# Designing a minibinder for a CoA-binding domain

A leucine, its greasy side chain open to contact, sits on a helix of the target, a CoA-binding domain-containing protein from *Spumella elongata*. A 90-residue minibinder starts with its helices 3 and 4 against this patch. All structures and changes in binding described here are computed; none is measured.

Target: MSKASFFKLPLFAVVGASSERAKFGNKVLRAYQEKSMNALPISKKQTTIEGIPCVDSLSTLSHNLTVETEFPQLQGITNPSMVGVSIITPPAATRAVLEEGALLGYTNFFLQPGTCDAEVEKYIATLKKGNKQMNIIQGCVLVELDVDENK

Starting binder: MVSLEELKKIRDEYEEKLNKYENDEEAFEEFKEFAKKVIEKLKDDFKEVVPSFPNLKEIFLKKLESGKGARVALYIFLYLIDKEIERRKQ

Co-folded model of the target and the binder:
């Protein structure tokens, strides 16, 4: 249970998404799109990124999973454990995202290079002790999906 | 707010009981009540490491009552105790 199981999930939430195409927060979102994978950006500042409506937080997304939804991207997705959370944030923000996500029932996280420091590593260990189903991966989405970062 | 020595004693007792719960589901109810008491006792001790602790406390208490996500919340709380101990040593 690792990288392969993560990319088989039916929805990906991109935390740290950016409208700036040179930033990895944009490149990761576009990598999912290129592979025809169901991804949406998490952003409080933007209403759309790369033509996809944003959801303002993991909390809002988890709420949307519990109510009747007219959003096609959420169809058939009924709980946070079905969502892969791609994280492209500085280490201080990464711990907060992991904490919020874990307490909301998200169990699948993919952390990009630069998102982890020693404190984040300790926090990952804490979460894994609390739930053996935690699937927390460090890597690069573009490498795993074989996408050219210069596109 | 408890002293550093008292916080260390609370931390050690909390961890000992948490380990017992991990290996014995029948101990969960005893630990649940103990954990609630510790969370409430330390409610004012985390203002530096978790400025929003009142909100997080309510989330923890809800997790303990429902049982869903209680284990991860209990380990997060132990992490917070350790962070506060580290802060006081600085």
């Amino acid at each position: 249970m690792s990288k392969a199981s993560f990319f088989k999930l039916p929805l990906f939430a991109v935390v740290g998404a950016s409208s700036e195409r040179a930033k990895f927060g944009n490149k990761v979102l576009r990598a999912y799109q290129e592979k025809s994978m169901n991804a949406l950006p998490i952003s409080k500042k933007q209403t759309t990124i790369e033509g996809i409506p944003c959801v303002d937080s993991l909390s809002t997304l988890s709420h949307n999973l519990t109510v009747e939804t007219e959003f096609p991207q959420l169809q058939g997705i009924t709980n946070p454990s079905m969502v892969g959370v791609s994280i492209i944030t500085p280490p201080a923000a990464t711990r907060a995202v992991l904490e919020e996500g874990a307490l909301l029932g998200y169990t699948n996280f993919f952390l990009q290079p630069g998102t982890c420091d020693a404190e984040v590593e300790k926090y990952i260990a804490t979460l894994k002790k609390g739930n053996k189903q935690m699937n927390i991966i460090q890597g690069c989405v573009l490498v795993e999906l074989d996408v050219d970062e210069n596109k | 707010m408890v002293s550093l020595e008292e916080l260390k004693k609370i931390r050690d007792e909390y961890e000992e009981k948490l380990n017992k719960y991990e290996n014995d589901e029948e101990a969960f109810e005893e630990f649940k009540e103990f954990a609630k008491k510790v969370i409430e006792k330390l409610k004012d001790d985390f203002k530096e490491v978790v400025p929003s602790f009142p909100n997080l406390k309510e989330i923890f208490l809800k997790k303990l009552e429902s049982g869903k996500g209680a284990r991860v919340a209990l380990y997060i709380f132990l992490y917070l105790i350790d962070k506060e101990i580290e802060r006081r040593k600085q």

Each candidate mutates the best binder so far, the incumbent, and is compared with it.

## Helix 4 and its neighbor, helix 3

On helix 4, the binder's Lys83 and Glu86 form salt bridges with the target's Glu119 and Lys122, respectively, though Glu86 also lies near Glu119. Is K83G + E86R predicted to bind more strongly or more weakly?

Far more weakly, and it cannot be placed reliably. Both charge pairs are removed, and glycine may loosen the helix.

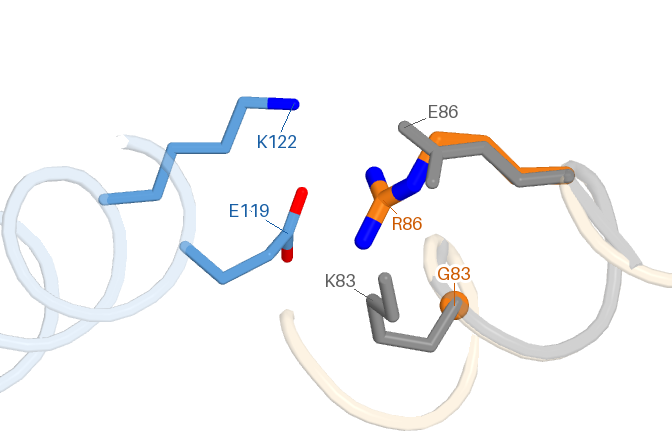
E86R + K83G, overlaid on the earlier pose near Glu119 and Lys122, with old side chains gray, new ones orange and target residues blue. The close-ups each come from a single predicted structure, whose polar contacts are dashed; the text counts only contacts that most of the models share.

The binder's Arg71 rests on the target's Gly130, and its Tyr75 on Lys129 and Gly130. Is R71I + Y75F expected to bind less well?

Yes, much less well, with no dependable placement. A charge and a hydroxyl go together, so neither can be singled out.

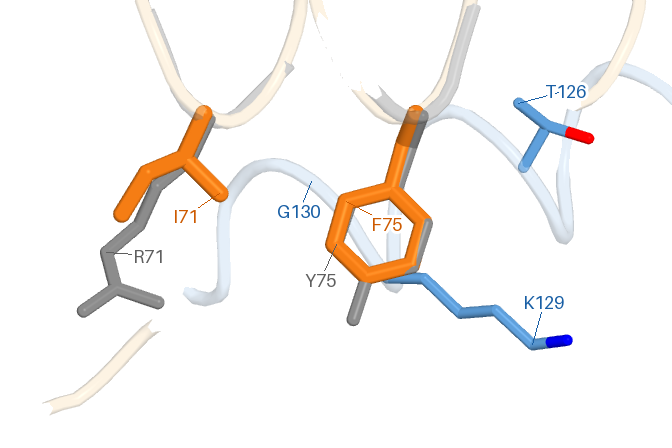
Y75F + R71I beside the target's Thr126, Lys129 and Gly130.

The binder's Ala73 grazes the target's Leu103, while Tyr75 covers Lys129 and Gly130. What would you anticipate from A73M + Y75D?

A steep predicted decline, leaving the position uncertain. Aspartate lacks the ring's broad surface, and methionine may crowd its surroundings.

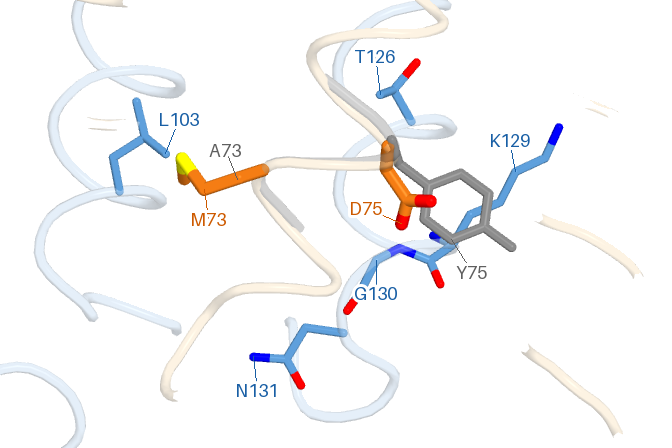
Y75D + A73M, overlaid on the earlier pose near the target's Leu103, Lys129 and Gly130.

Beyond Arg71 and Tyr75 at the target's Gly130, the binder's Tyr79 lies against Arg95 and Tyr123 and hydrogen-bonds to Glu119. Does R71N + Y75F + Y79R undermine predicted binding?

Yes, severely, and no clear arrangement emerges. Arginine at 79 could pair with Glu119, but might be repelled by Arg95.

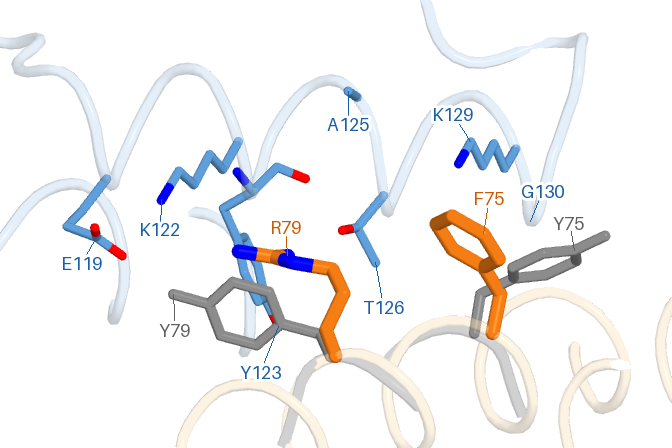
Y79R + Y75F, overlaid on the earlier pose near the target's Glu119, Tyr123 and Gly130.

On helix 3, the binder's Lys63 touches the target's Leu103 and hydrogen-bonds to its backbone; Val72 and Tyr75 meet Gly130. What does K63F + V72T + Y75L do to predicted affinity?

It lowers it sharply, and the docking is unresolved. Phenylalanine cannot donate that hydrogen bond, and the other mutations may spoil the fit around Gly130.

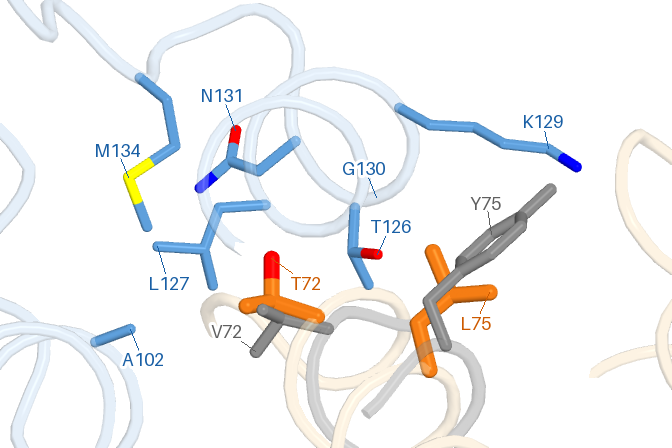
V72T + Y75L near the target's Leu127, Lys129 and Gly130.

The binder's Arg71 touches the target's Gly130, and its Glu86 pairs with Lys122. Does R71K + E86Q enhance modelled binding?

No, it reduces it. Lysine still reaches Gly130, while glutamine only brushes Glu119. Losing the salt bridge may cost more than relieving the repulsion gains.

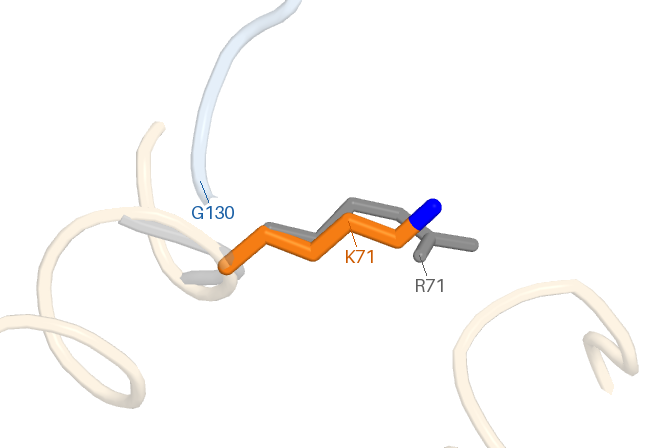
R71K beside the target's Gly130.

The binder's Ile76 nestles against the target's Leu103, Tyr123 and Leu127, and its Lys63 bonds to Leu103's backbone. Is K63M + I76R predicted to be the stronger binder or the weaker?

The weaker by far, with no trustworthy placement. Burying a charge among hydrophobic side chains is a likely cost.

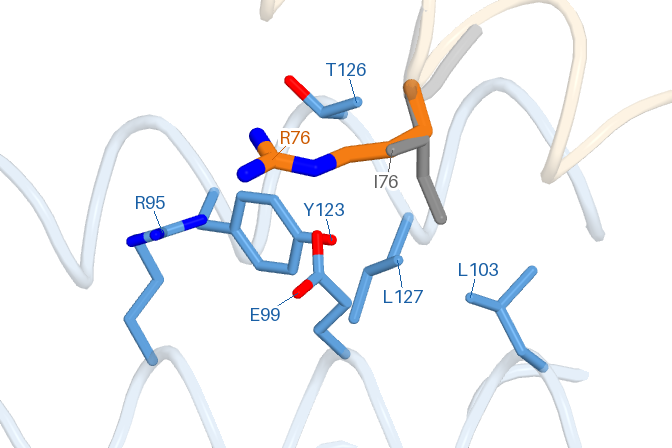
I76R, overlaid on the earlier pose among the target's Leu103, Tyr123 and Leu127.

The binder's Ala73 skims the target's Leu103, and its Glu86 bridges to Lys122. Is A73L + E86S expected to bind less well?

Yes, far less well, and where it sits is unclear. Leucine may be too bulky, and serine cannot form the salt bridge.

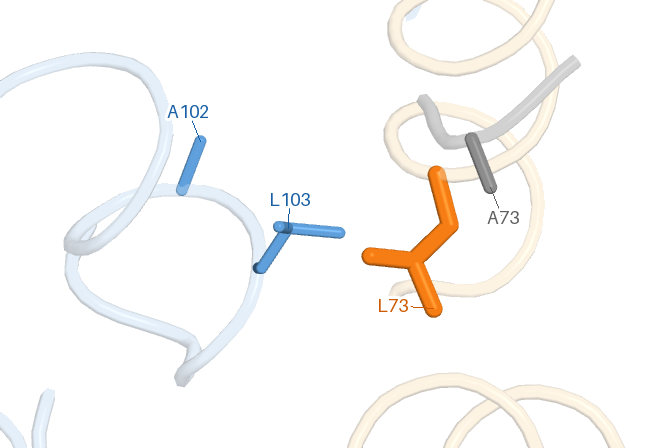
A73L next to the target's Ala102 and Leu103.

The binder's Lys63 and Arg71 meet the target's Leu103 and Gly130, respectively. What would you anticipate from K63M + R71H?

A large predicted decline, without a settled position. Methionine gives up the hydrogen bond, though no new contacts are available to establish a cause.

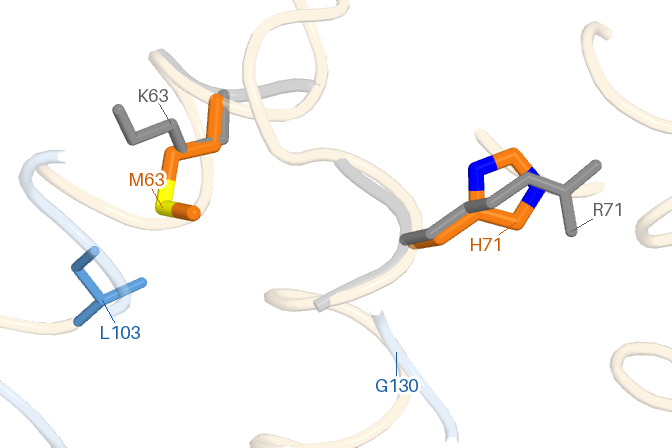
R71H + K63M, overlaid on the earlier pose by the target's Leu103 and Gly130.

## The supporting helices and the Leu103 patch

The binder's Asn19 on helix 1 and Phe46 on helix 2 make no lasting target contact. Does N19D + F46I undermine predicted binding?

No, it improves it, and this candidate becomes the incumbent. Neither new residue holds the target, so contacts do not explain the gain.

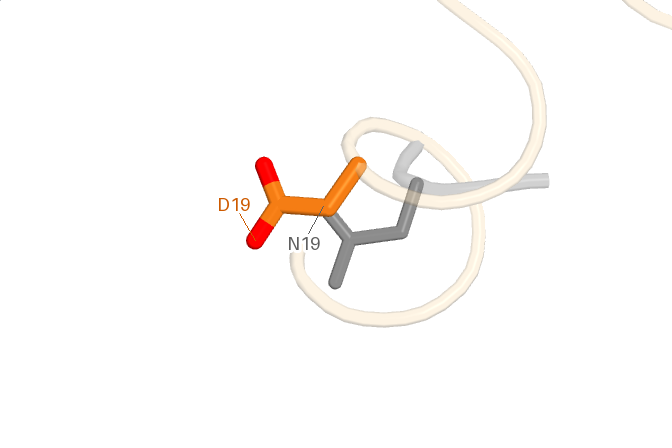
N19D, with no target residue near enough to draw.

In this incumbent, neither Val38 on helix 2 nor Ile59 on helix 3 steadily touches the target, although Ile59 originally met its Leu103. What does V38A + I59L do to predicted affinity?

It lowers it. Yet Leu59 reaches Leu103, and the backbone of the binder's loop residue Val49 gains a hydrogen bond to the target's Arg95. Shrinking Val38 may weaken the binder's own packing.

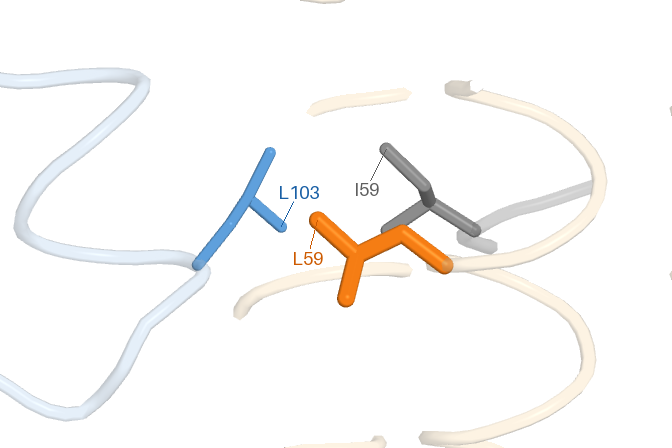
I59L beside the target's Leu103.

The binder's Lys63 and Ile76 both touch the target's Leu103, while its Tyr79 meets Arg95, Glu119 and Tyr123. Does K63R + I76Y + Y79D enhance modelled binding?

No, it reduces it greatly, and the complex is poorly defined. Tyrosine may overfill position 76, while aspartate brings negative charge toward Glu119.

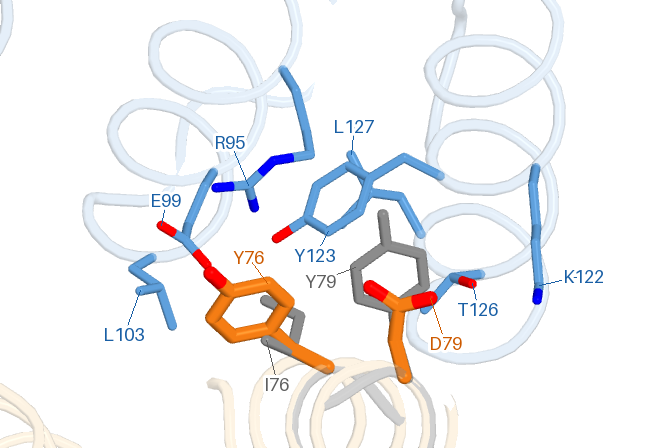
I76Y + Y79D, overlaid on the earlier pose near the target's Arg95, Leu103 and Tyr123.

On helix 3, the binder's Asn55 and Ile59 lack steady contacts, and Leu56 just reaches the target's Glu99 and Leu103. Is N55K + L56F + I59L predicted to bind more strongly or more weakly?

More strongly, making it the incumbent. Lys55 forms a salt bridge with the target's Glu100, Phe56 lies against Glu99 and Leu103, and Leu59 meets Glu100, Leu103 and Leu104. The Val49 hydrogen bond appears again. Fuller hydrophobic cover beside a charge pair probably helps, but I59L also featured in a losing candidate and cannot take the credit alone.

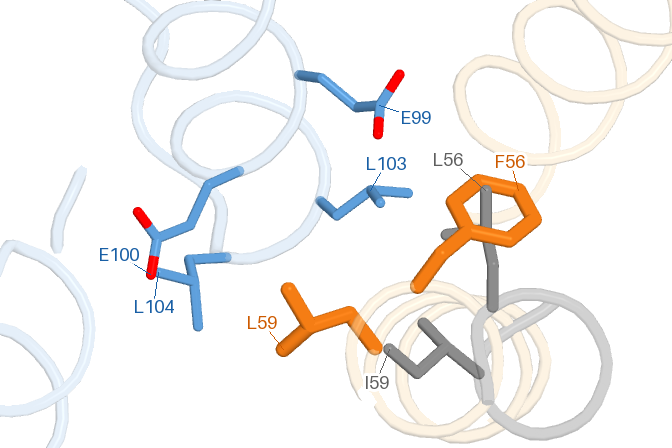
I59L + L56F against the target's Glu99, Glu100, Leu103 and Leu104.

## Across the face of helices 3 and 4

The binder's Lys63 now leans on the target's Leu103 without its hydrogen bond, and Arg71 still touches Gly130. Is K63A + R71I expected to bind less well?

No, better, and it takes over as incumbent. Ala63 only grazes Leu103, and Ile71 keeps the Gly130 contact, so the contacts offer little explanation. Lysine may have become dispensable once its bond was gone. The result also casts suspicion on Y75F in the earlier R71I pairing, although the background differs.

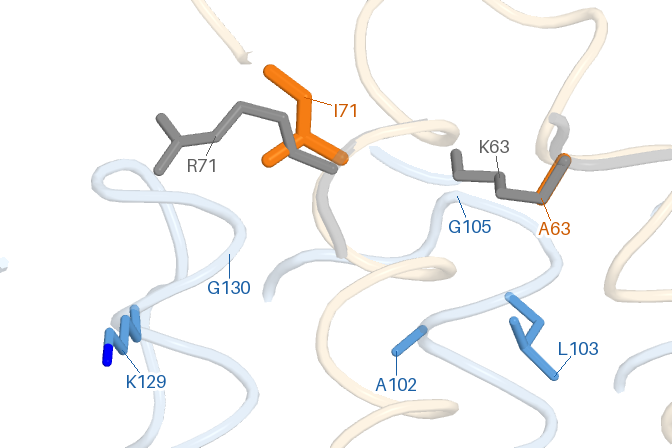
K63A + R71I near the target's Leu103 and Gly130.

The binder's Leu59 covers the target's Glu100, Leu103 and Leu104; Ala73 skims Leu103; and Tyr79 meets Arg95, Glu119 and Tyr123. What would you anticipate from L59Y + A73V + Y79L?

A large predicted decline. The binder shifts: Tyr59 scarcely reaches the target's leucines, Val73 presses on Leu103, and Leu79 meets Tyr123 and Thr126 with no bond to Glu119. New contacts, including a salt bridge from the binder's Asp19 to Lys129, apparently cannot offset losing Val49's hydrogen bond, Lys83's salt bridge and Ile76's contact with Tyr123.

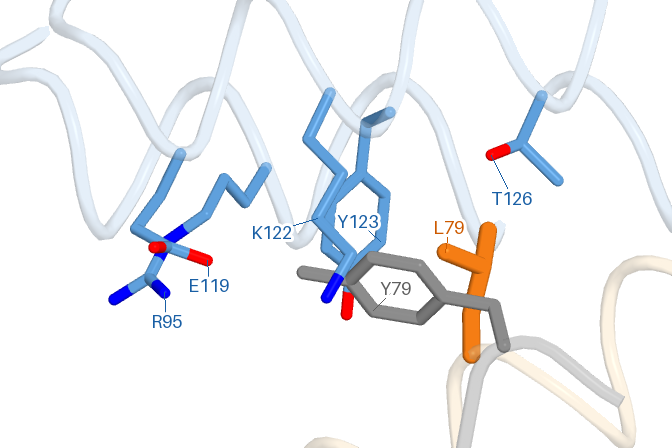
Y79L near the target's Arg95, Glu119, Tyr123 and Thr126.

The binder's Ala63 brushes the target's Leu103, Tyr75 covers Lys129 and Gly130, and Glu86 sits near Glu119, no longer paired with Lys122. Does A63V + Y75K + E86K undermine predicted binding?

Yes, heavily, and no reliable placement remains. The new lysines may be repelled by the target's Lys129 and Lys122, and another ring is lost.

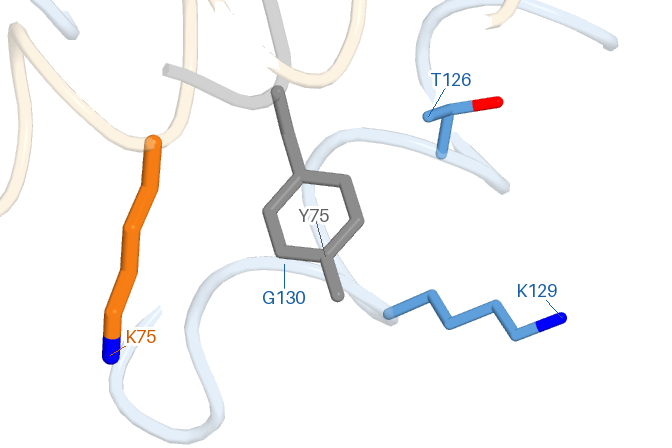
Y75K beside the target's Thr126, Lys129 and Gly130.

The binder's Val49 bonds to the target's Arg95, while Phe56 and Leu59 share Leu103. What does V49F + F56L + L59S do to predicted affinity?

It lowers it greatly. Phe49 loses steady contact, Leu56 touches Glu99 instead, and Ser59 keeps only Leu103. The binder's Phe60 now reaches Leu103 too, but probably cannot replace the lost hydrophobic cover and hydrogen bond.

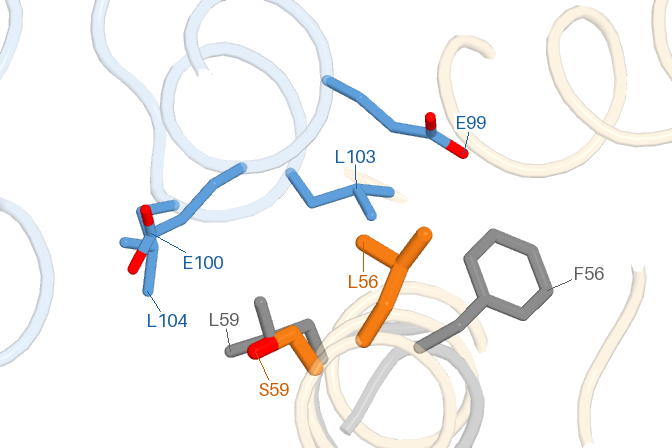
L59S + F56L near the target's Glu99, Glu100, Leu103 and Leu104.

## What this target wants

The best design carries N19D + F46I + N55K + L56F + I59L + K63A + R71I. It is predicted to bind far better than the start, with a confidently modelled interface.

Final binder: MVSLEELKKIRDEYEEKLDKYENDEEAFEEFKEFAKKVIEKLKDDIKEVVPSFPKFKELFLKALESGKGAIVALYIFLYLIDKEIERRKQ

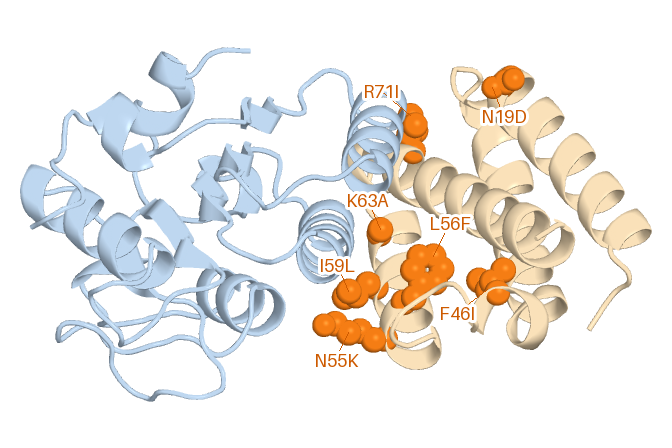
The final complex, with the target pale blue, the binder pale orange and changed side chains as orange spheres.

The predictions favor hydrophobic cover for the target's Leu103, supplied by the binder's Phe56, Leu59 and Ile76, the last also reaching Tyr123 and Leu127. Around the target's Gly130 they favor Ile71, Val72 and the ring of Tyr75. Polar anchors complete the site: the binder's Lys55 pairs with Glu100, its Tyr79 and Lys83 engage Glu119, and its Val49 backbone bonds to Arg95.

They disfavor candidates that replace the binder's Tyr75, Tyr79 or Glu86, enlarge Ala73, put a charged or bulky residue at 76, or swap Leu59 for serine or tyrosine. Position 63 fares best as alanine. Every mutation came with others, so these preferences are inferences from combinations.